Designing a minibinder against a polyhydroxyalkanoic acid system protein

The surface covered by the binder is a largely hydrophobic patch of helix, strand and loop, bordered by lysines and glutamates. It belongs to a polyhydroxyalkanoic acid system protein from Candidatus Nomurabacteria, possibly one domain of it. The 94-residue binder meets it with its first and third helices.

Target sequence: MIKINKTVPHSLSKDEALKRIKNLLSLTKQKFGDKISDVYEDWNGYCGKFSFMIMGHEASGVLEVHEKEVQLSGEVGLPWLLSWFKGKIESTIEEEARKLLV

Starting binder: SDEEIAKQLKLGLKLGTLFFEILEERAKQRDPSSGRVARRIKNRFKRKLKEIEKIKDPAEGMKALVKAFFDTVDLYYAEVSKAEEEAAAAAAAQ

Predicted starting complex, target first:
């Protein structure tokens, strides 16, 4: 089990940040639906709960859009040897979120 | 066991490929030049995976995958960030 927690600052409005995040999730589902399946998302205002399967492994989490930051907490049910990649995965998620929210 | 490590290695190779495919799509959405750079880096990673698949010892294969992944992520951000900065500068000059 790989647990991911990141907070990414932004200077957008909450609505613009939310819009970009929803568009990214939609595009990723559309483009990679053959490898990422059983996608579920449930938004309550600026709080989104999500889950999906990636190559037979479950991932889930919560994404919260705030005035000056976005908070992501989640976990991926990957085999223990792949936990070596956790730090680089987290830094990549953070950098891609920064690029999205500029 | 070696059998379990080999199983996780095979999953890691597939996930690593998907990882850079996603990064390529992200870069393409920002601009075409960055997309082309990301594609080159993804293909470089795929070539490294072919070499890793030749490694008989699964533990050594896993070490090689970790190194290749870390090095390629670093290369990705160095090269794609440079391409994005150049594209942004060109757009601002218009």
């Amino acid at each position: 089990m790989i647990k991911i927690n990141k907070t990414v600052p932004h200077s957008l409005s909450k609505d613009e940040a939310l819009k970009r995040i929803k568009n990214l999730l939609s595009l990723t589902k559309q483009k990679f639906g053959d490898k990422i399946s059983d996608v579920y998302e449930d938004w309550n205002g600026y709080c989104g709960k999500f889950s999906f399967m990636i190559m037979g492994h479950e991932a889930s989490g919560v994404l919260e859009v705030h005035e000056k930051e976005v908070q992501l907490s989640g976990e991926v049910g990957l085999p223990w040897l792949l936990s070596w990649f956790k730090g680089k995965i987290e830094s990549t998620i953070e950098e891609e979120a920064r690029k999205l929210l500029v | 066991s070696d059998e379990e490590i080999a199983k996780q290695l095979k999953l890691g190779l597939k996930l690593g490929t998907l990882f850079f495919e996603i990064l390529e799509e992200r870069a393409k959405q920002r601009d075409p030049s960055s997309g082309r750079v990301a594609r080159r880096i993804k293909n470089r990673f795929k070539r490294k995976l072919k070499e890793i698949e030749k490694i008989k010892d699964p533990a050594e294969g896993m070490k090689a995958l970790v190194k290749a992944f870390f090095d390629t992520v670093d290369l990705y951000y160095a090269e794609v960030s440079k391409a994005e900065e150049e594209a942004a500068a060109a757009a601002a000059a218009q």

All structures here, and all verdicts on binding, are computed rather than measured. Each design makes two substitutions in the incumbent, the best binder so far, so their separate effects are usually uncertain.

Is this binder improved by Leu23→Val/Tyr77→Arg? Result: It appears not; predicted binding worsens. The binder's Leu23 rests against the target's Thr92 and Glu96, whereas the shorter valine only grazes Thr92. Arginine at 77 forms hydrogen bonds to the target's Ser91 and Thr92 but gives up the tyrosine's contacts with Glu95, Glu96 and Lys99. Thinner coverage of this target helix probably explains the loss.

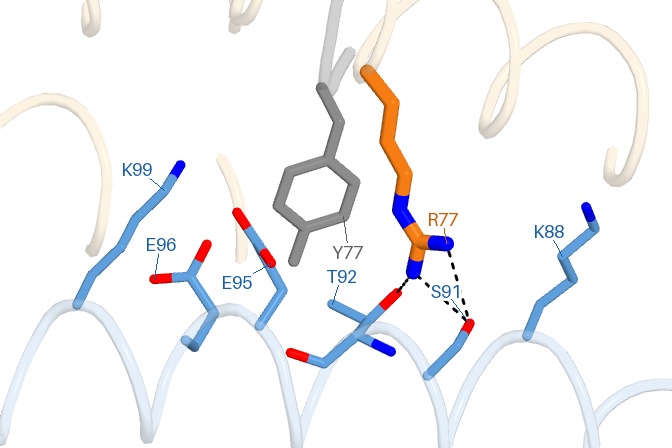
Tyr77→Arg beside the target's Ser91, Thr92 and Glu96, with the old side chain gray, the new one orange and target residues blue. Each close-up shows one of several predicted models, with close polar atoms joined by dashes; only those that persist from model to model count as bonds in the text.

Would you expect Gln29→His/Phe70→Ile to help the binder engage the target? Result: No, predicted engagement seems unaffected, and the incumbent stays. Histidine weakens the contact of position 29 with the target's Leu27. Isoleucine keeps the target's Lys88 but loses Phe85, suggesting that the ring at 70 is dispensable.

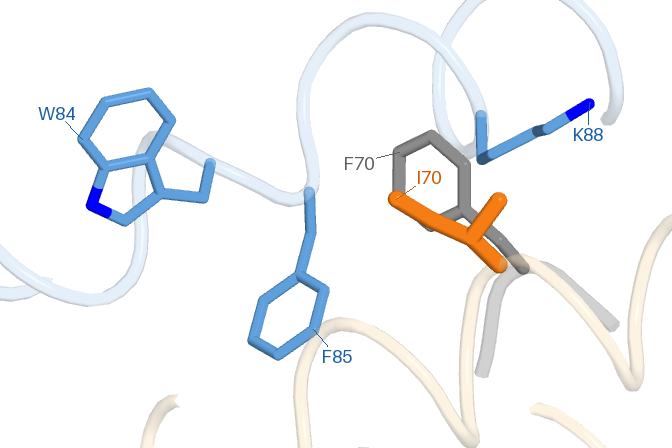
Phe70→Ile with the target's Trp84, Phe85 and Lys88.

Is the Leu23→Arg/Arg30→Trp variant a stronger or weaker binder than the incumbent? Result: Far weaker, by prediction. Arginine at 23 gains a salt bridge to the target's Glu96, while tryptophan at 30 loses one, and the binder's Arg26 no longer bonds to that glutamate's backbone. A charged side chain may be a poor replacement for leucine's close packing, though the bulky tryptophan could also be responsible.

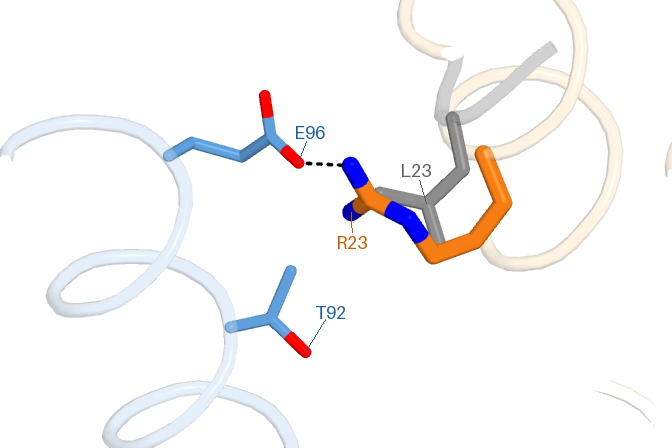
Leu23→Arg with the target's Thr92 and Glu96.

How does Arg30→His/Phe70→Leu fare against the incumbent? Result: About equally in the model, so it is not kept. Histidine loses the salt bridge to the target's Glu96, and leucine touches Lys88 but not Phe85. Arg30 also sits near the target's positive Lys99, so removing it may shed a repulsion along with an attraction.

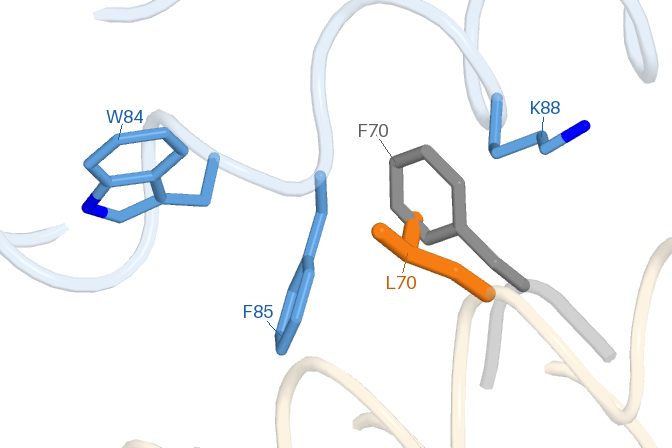
Phe70→Leu with the target's Trp84, Phe85 and Lys88.

Does Arg26→Leu/Phe70→Asn improve the binder? Result: It appears not; computed binding is about the same. Leucine trades the arginine's salt bridge and backbone hydrogen bond at the target's Glu96 for packing against Leu24 and Glu96, plausibly an even exchange. Even a small, polar asparagine at 70 still reaches the target's Lys88.

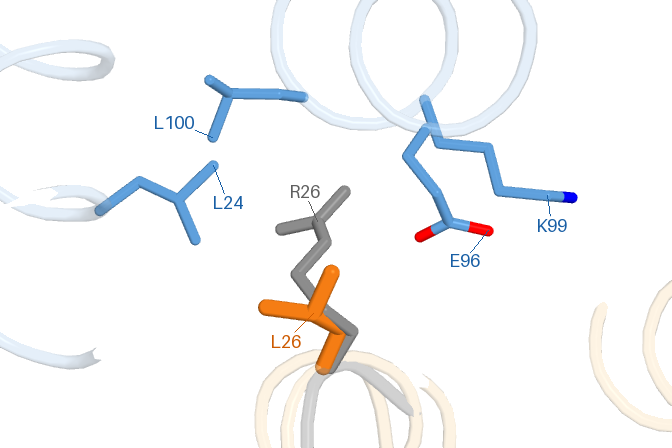
Arg26→Leu with the target's Leu24 and Glu96.

Should Leu11→Ile/Leu18→Phe help engagement? Result: No, the prediction is essentially unchanged. Isoleucine keeps the target's His57, Pro79 and Leu82. Phenylalanine keeps Phe32, Lys35, Ile54 and Met55 and adds Ile36, but the binder's Leu15 slips off Ile54. Both sites seem to accept another sizeable hydrophobic residue.

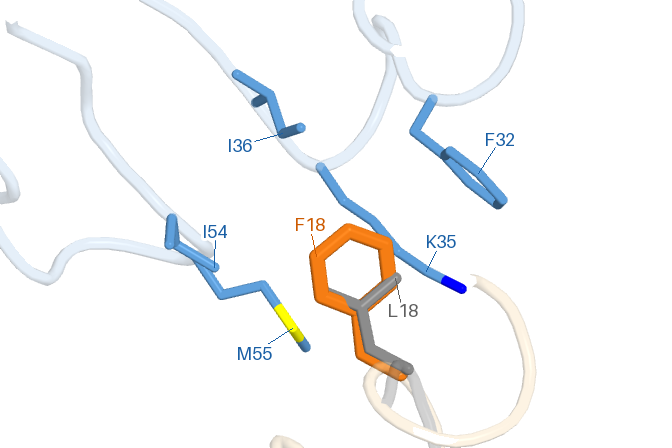
Leu18→Phe among the target's Phe32, Lys35, Ile36, Ile54 and Met55.

Is Leu11→Gly/Leu15→Tyr stronger or weaker than the incumbent? Result: Weaker, as modelled. Glycine has no side chain to offer the target's His57, Pro79 and Leu82, and it tends to destabilize helices. Where Leu15 fits against the target's Ile54, Met55 and Leu78, tyrosine merely brushes Met55. Losing hydrophobic packing on adjacent turns is the likely cost.

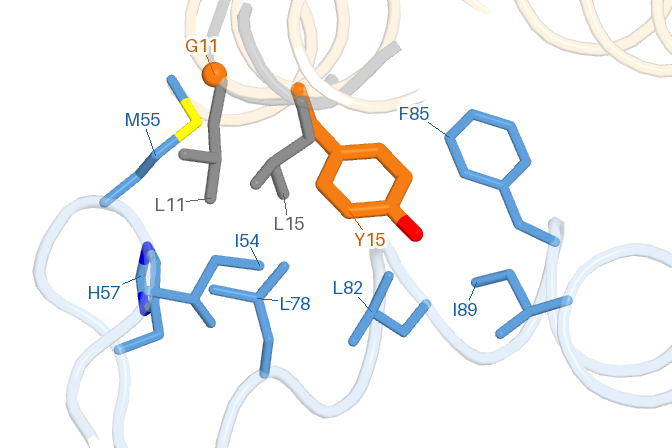
Leu11→Gly/Leu15→Tyr with the target's Ile54, Met55, His57, Leu78 and Leu82.

How does Glu21→Phe/Asp74→Gln compare? Result: It is predicted to fare far worse. In the incumbent, Glu21 forms a salt bridge with the target's Lys35, and Asp74 with its Lys88. Both replacements are neutral, which may matter on a lysine-bordered surface, but the variant has no reliable placement from which to read new contacts.

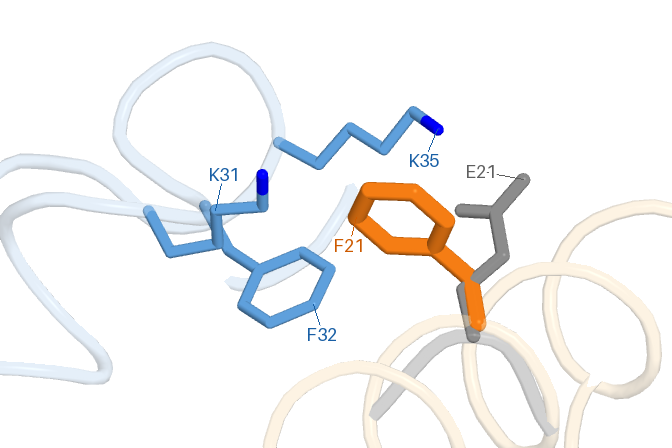
Glu21→Phe, laid onto the earlier design's pose, with the target's Lys31, Phe32 and Lys35.

Is the binder improved by Val66→Leu/Phe70→Arg? Result: It appears not; predicted binding holds level. Leucine meets the target's Trp84 and Phe85 just as valine does. Arginine loses Phe85 and lies against the target's Lys88 despite their like charges, again suggesting that position 70 is permissive.

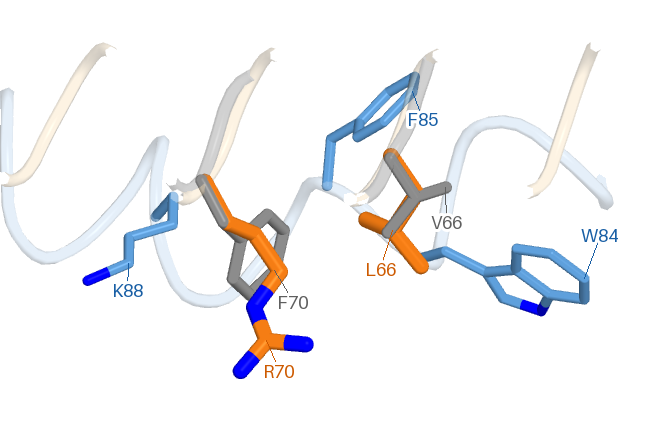
Val66→Leu/Phe70→Arg with the target's Trp84, Phe85 and Lys88.

Would you expect Glu21→Met/Leu65→Gln to help? Result: No, it should hinder engagement severely. Methionine cannot pair with the target's Lys35 as Glu21 does, and glutamine puts a polar group where Leu65 meets the target's Phe85. Either could be costly, but the modelled complex is too uncertain to show what the new side chains touch.

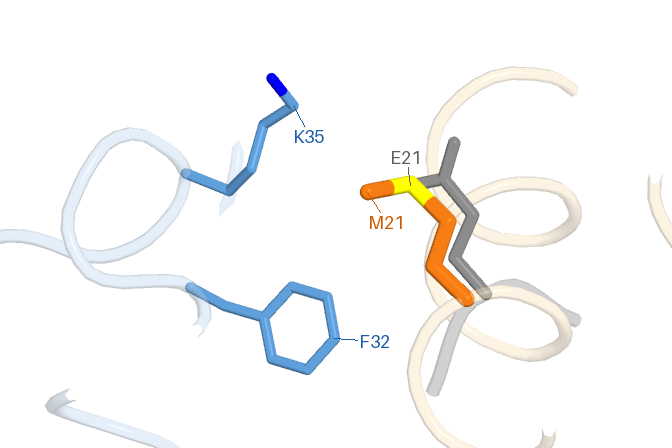
Glu21→Met with the target's Phe32 and Lys35.

Is Lys14→Glu/Val66→Ala a stronger or weaker binder? Result: Stronger by prediction, and it becomes the incumbent. Glutamate lies against the target's Met55 as lysine does, while alanine keeps Trp84 and loses Phe85. The binder's Met62 and Leu65 now reach Trp84, and its Phe19 gains the target's Ile89. A smaller residue at 66 may let the helix settle differently, or the added negative charge may suit the target's lysines; neither effect is isolated.

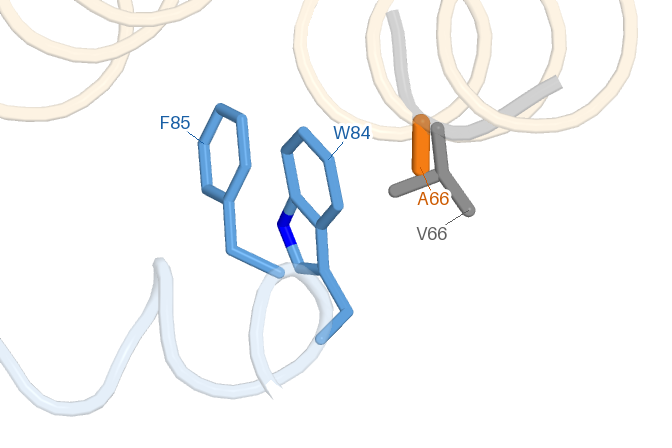
Val66→Ala with the target's Trp84 and Phe85.

How does Glu14→Ile/Asp74→Val fare against this incumbent? Result: Far worse in the prediction, with no dependable binding position. The substitutions remove one acid beside the target's Met55 and another paired with its Lys88. Lost negative charge is a plausible cause, and both branched replacements are also modest helix formers.

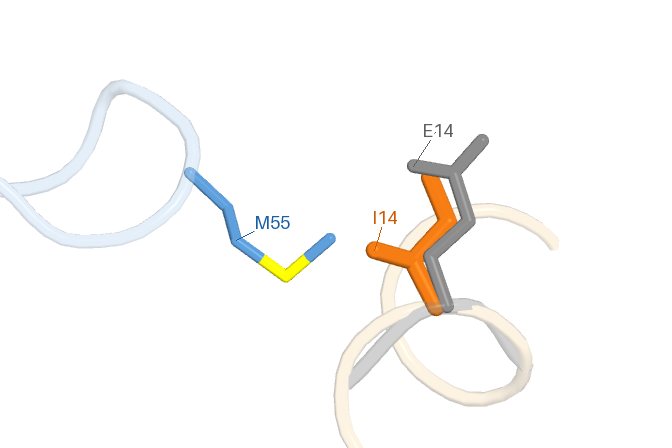
Glu14→Ile, laid onto the earlier design's pose, with the target's Met55.

Does Glu21→Tyr/Glu84→Trp improve matters? Result: It appears not; computed binding worsens. Tyrosine still rests on the target's Phe32 but cannot form the salt bridge to Lys35. Tryptophan gives up the bridge to the target's Lys99 and finds no lasting contact. Aromatic bulk apparently fails to replace the two charge pairs.

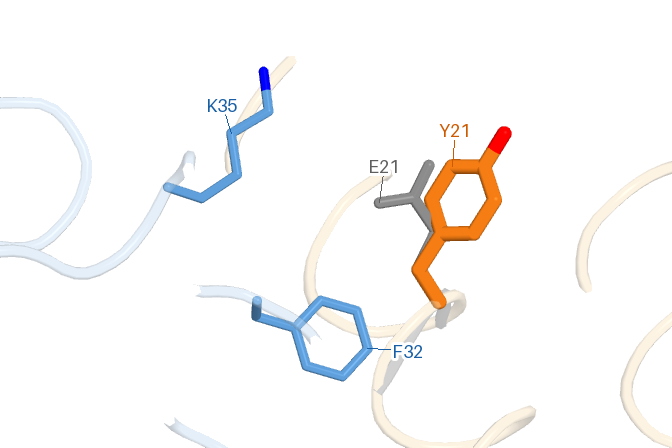
Glu21→Tyr with the target's Phe32 and Lys35.

Would Arg26→Tyr/Asp74→Glu help engagement? Result: No, it seems unaffected in the model, and the incumbent stands. Tyrosine loses the arginine's polar bonds to the target's Glu96 but lies against Leu24 and Glu96 and hydrogen-bonds to Thr28. Glutamate at 74 scarcely reaches the target's Lys88. Since the neutral replacements at 74 came with large losses, negative charge there may matter more than the exact salt bridge.

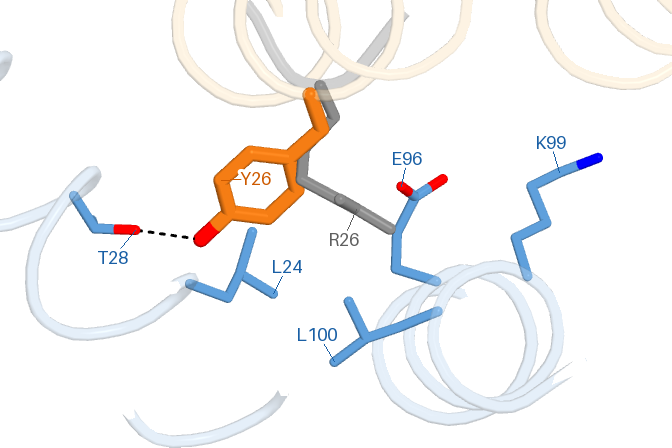
Arg26→Tyr with the target's Leu24, Thr28 and Glu96.

Is Leu18→Met/Glu25→Arg stronger or weaker? Result: The prediction is weaker. Methionine keeps all of the leucine's target partners. Arginine loses the target's Phe32 and puts a positive charge beside its Lys31, where glutamate offers a negative one. That reversal is the likelier cause, though packing also shifts around the target's Trp84 and Phe85.

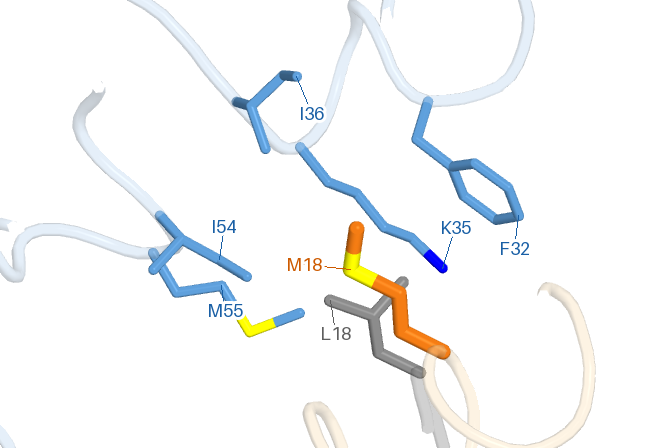
Leu18→Met among the target's Phe32, Lys35, Ile54 and Met55.

How does Glu25→Asp/Ser81→Asn compare with the incumbent? Result: It is predicted to fare better and takes over as incumbent. The shorter aspartate keeps the target's Lys31 and Phe32 and now forms a salt bridge with Lys31. Asparagine hydrogen-bonds to the target's Lys99, which serine hardly reaches. Either new bond, or both, could account for the gain.

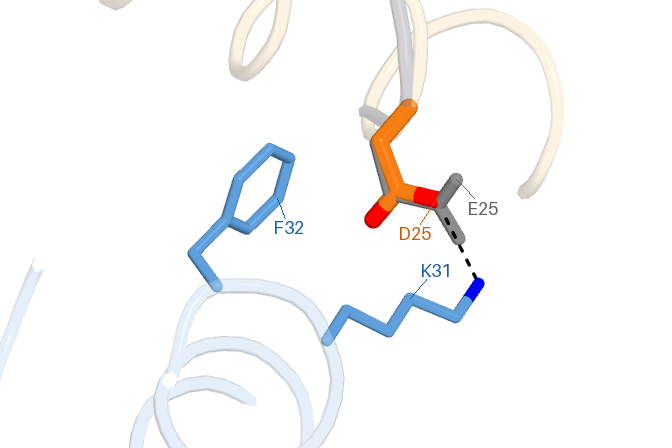
Glu25→Asp with the target's Lys31 and Phe32.

Is this binder improved by Arg26→Leu/Glu51→Arg? Result: It appears not; predicted binding barely moves. Leucine again lies against the target's Leu24 and Glu96 without the arginine's polar bonds. Position 51, on the binder's second helix, makes no steady target contact with either side chain, so a charge reversal this far from the interface seems tolerated.

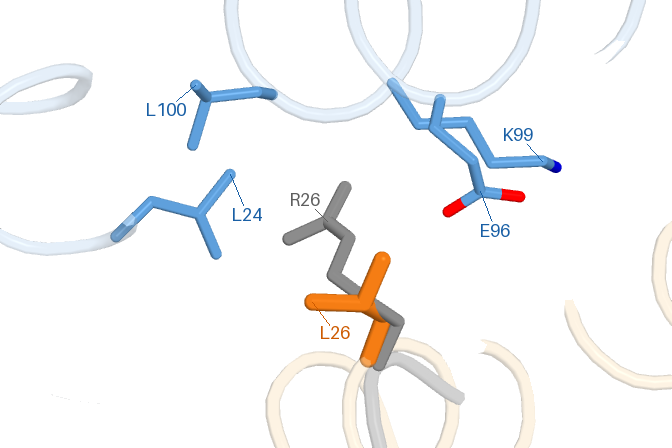
Arg26→Leu with the target's Leu24, Glu96 and Lys99.

Would you expect Arg26→Leu/Phe70→Asn to help on this newer background? Result: No, modelled engagement is about level, and the incumbent remains. Leucine keeps the target's Leu24 and Glu96 through packing alone, and asparagine keeps Lys88 while losing Trp84. The pair is tolerated here just as in the starting binder.

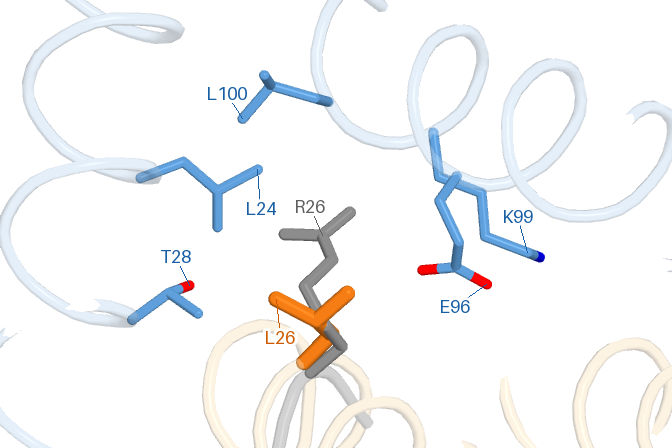
Arg26→Leu with the target's Leu24, Thr28 and Glu96.

The best design overall carries Lys14→Glu/Glu25→Asp/Val66→Ala/Ser81→Asn. It has a confidently modelled interface and is predicted to bind better than the starting binder.

Final binder: SDEEIAKQLKLGLELGTLFFEILEDRAKQRDPSSGRVARRIKNRFKRKLKEIEKIKDPAEGMKALAKAFFDTVDLYYAEVNKAEEEAAAAAAAQ

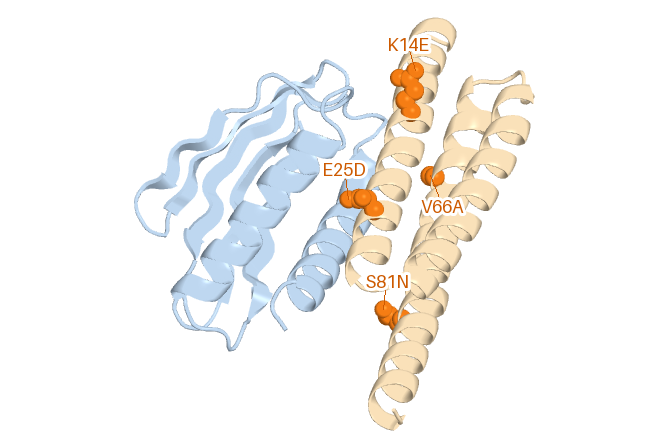
The final complex, with the target pale blue, the binder pale orange and side chains that differ from the start as orange spheres.

What does this target want from a binder? The predictions favor a hydrophobic stripe along the first helix: leucine or isoleucine at 11, leucine at 15 and leucine or phenylalanine at 18, covering the target's Phe32, Ile54, Met55 and Leu78-to-Leu82 loop. They favor keeping the binder's Leu23 and Tyr77 against the target's Thr92 and Glu96. Facing the target's Trp84, they favor hydrophobic residues at binder positions 65 and 66, with alanine sufficient at 66.

Around that core, the predictions favor acids facing the target's lysines: binder Glu21 toward Lys35, Asp25 toward Lys31, an acid at 74 toward Lys88 and Glu84 toward Lys99, joined by a hydrogen bond from the binder's Asn81. The binder's Glu14 also belongs to the best design, though its contacts do not explain a benefit. Binder positions 26 and 70 accept varied side chains.

The predictions disfavor neutralizing or reversing those acids, stripping away the hydrophobic stripe, and putting valine or arginine at binder position 23. Because the substitutions come in pairs, these patterns are firmer than the verdict on any single residue.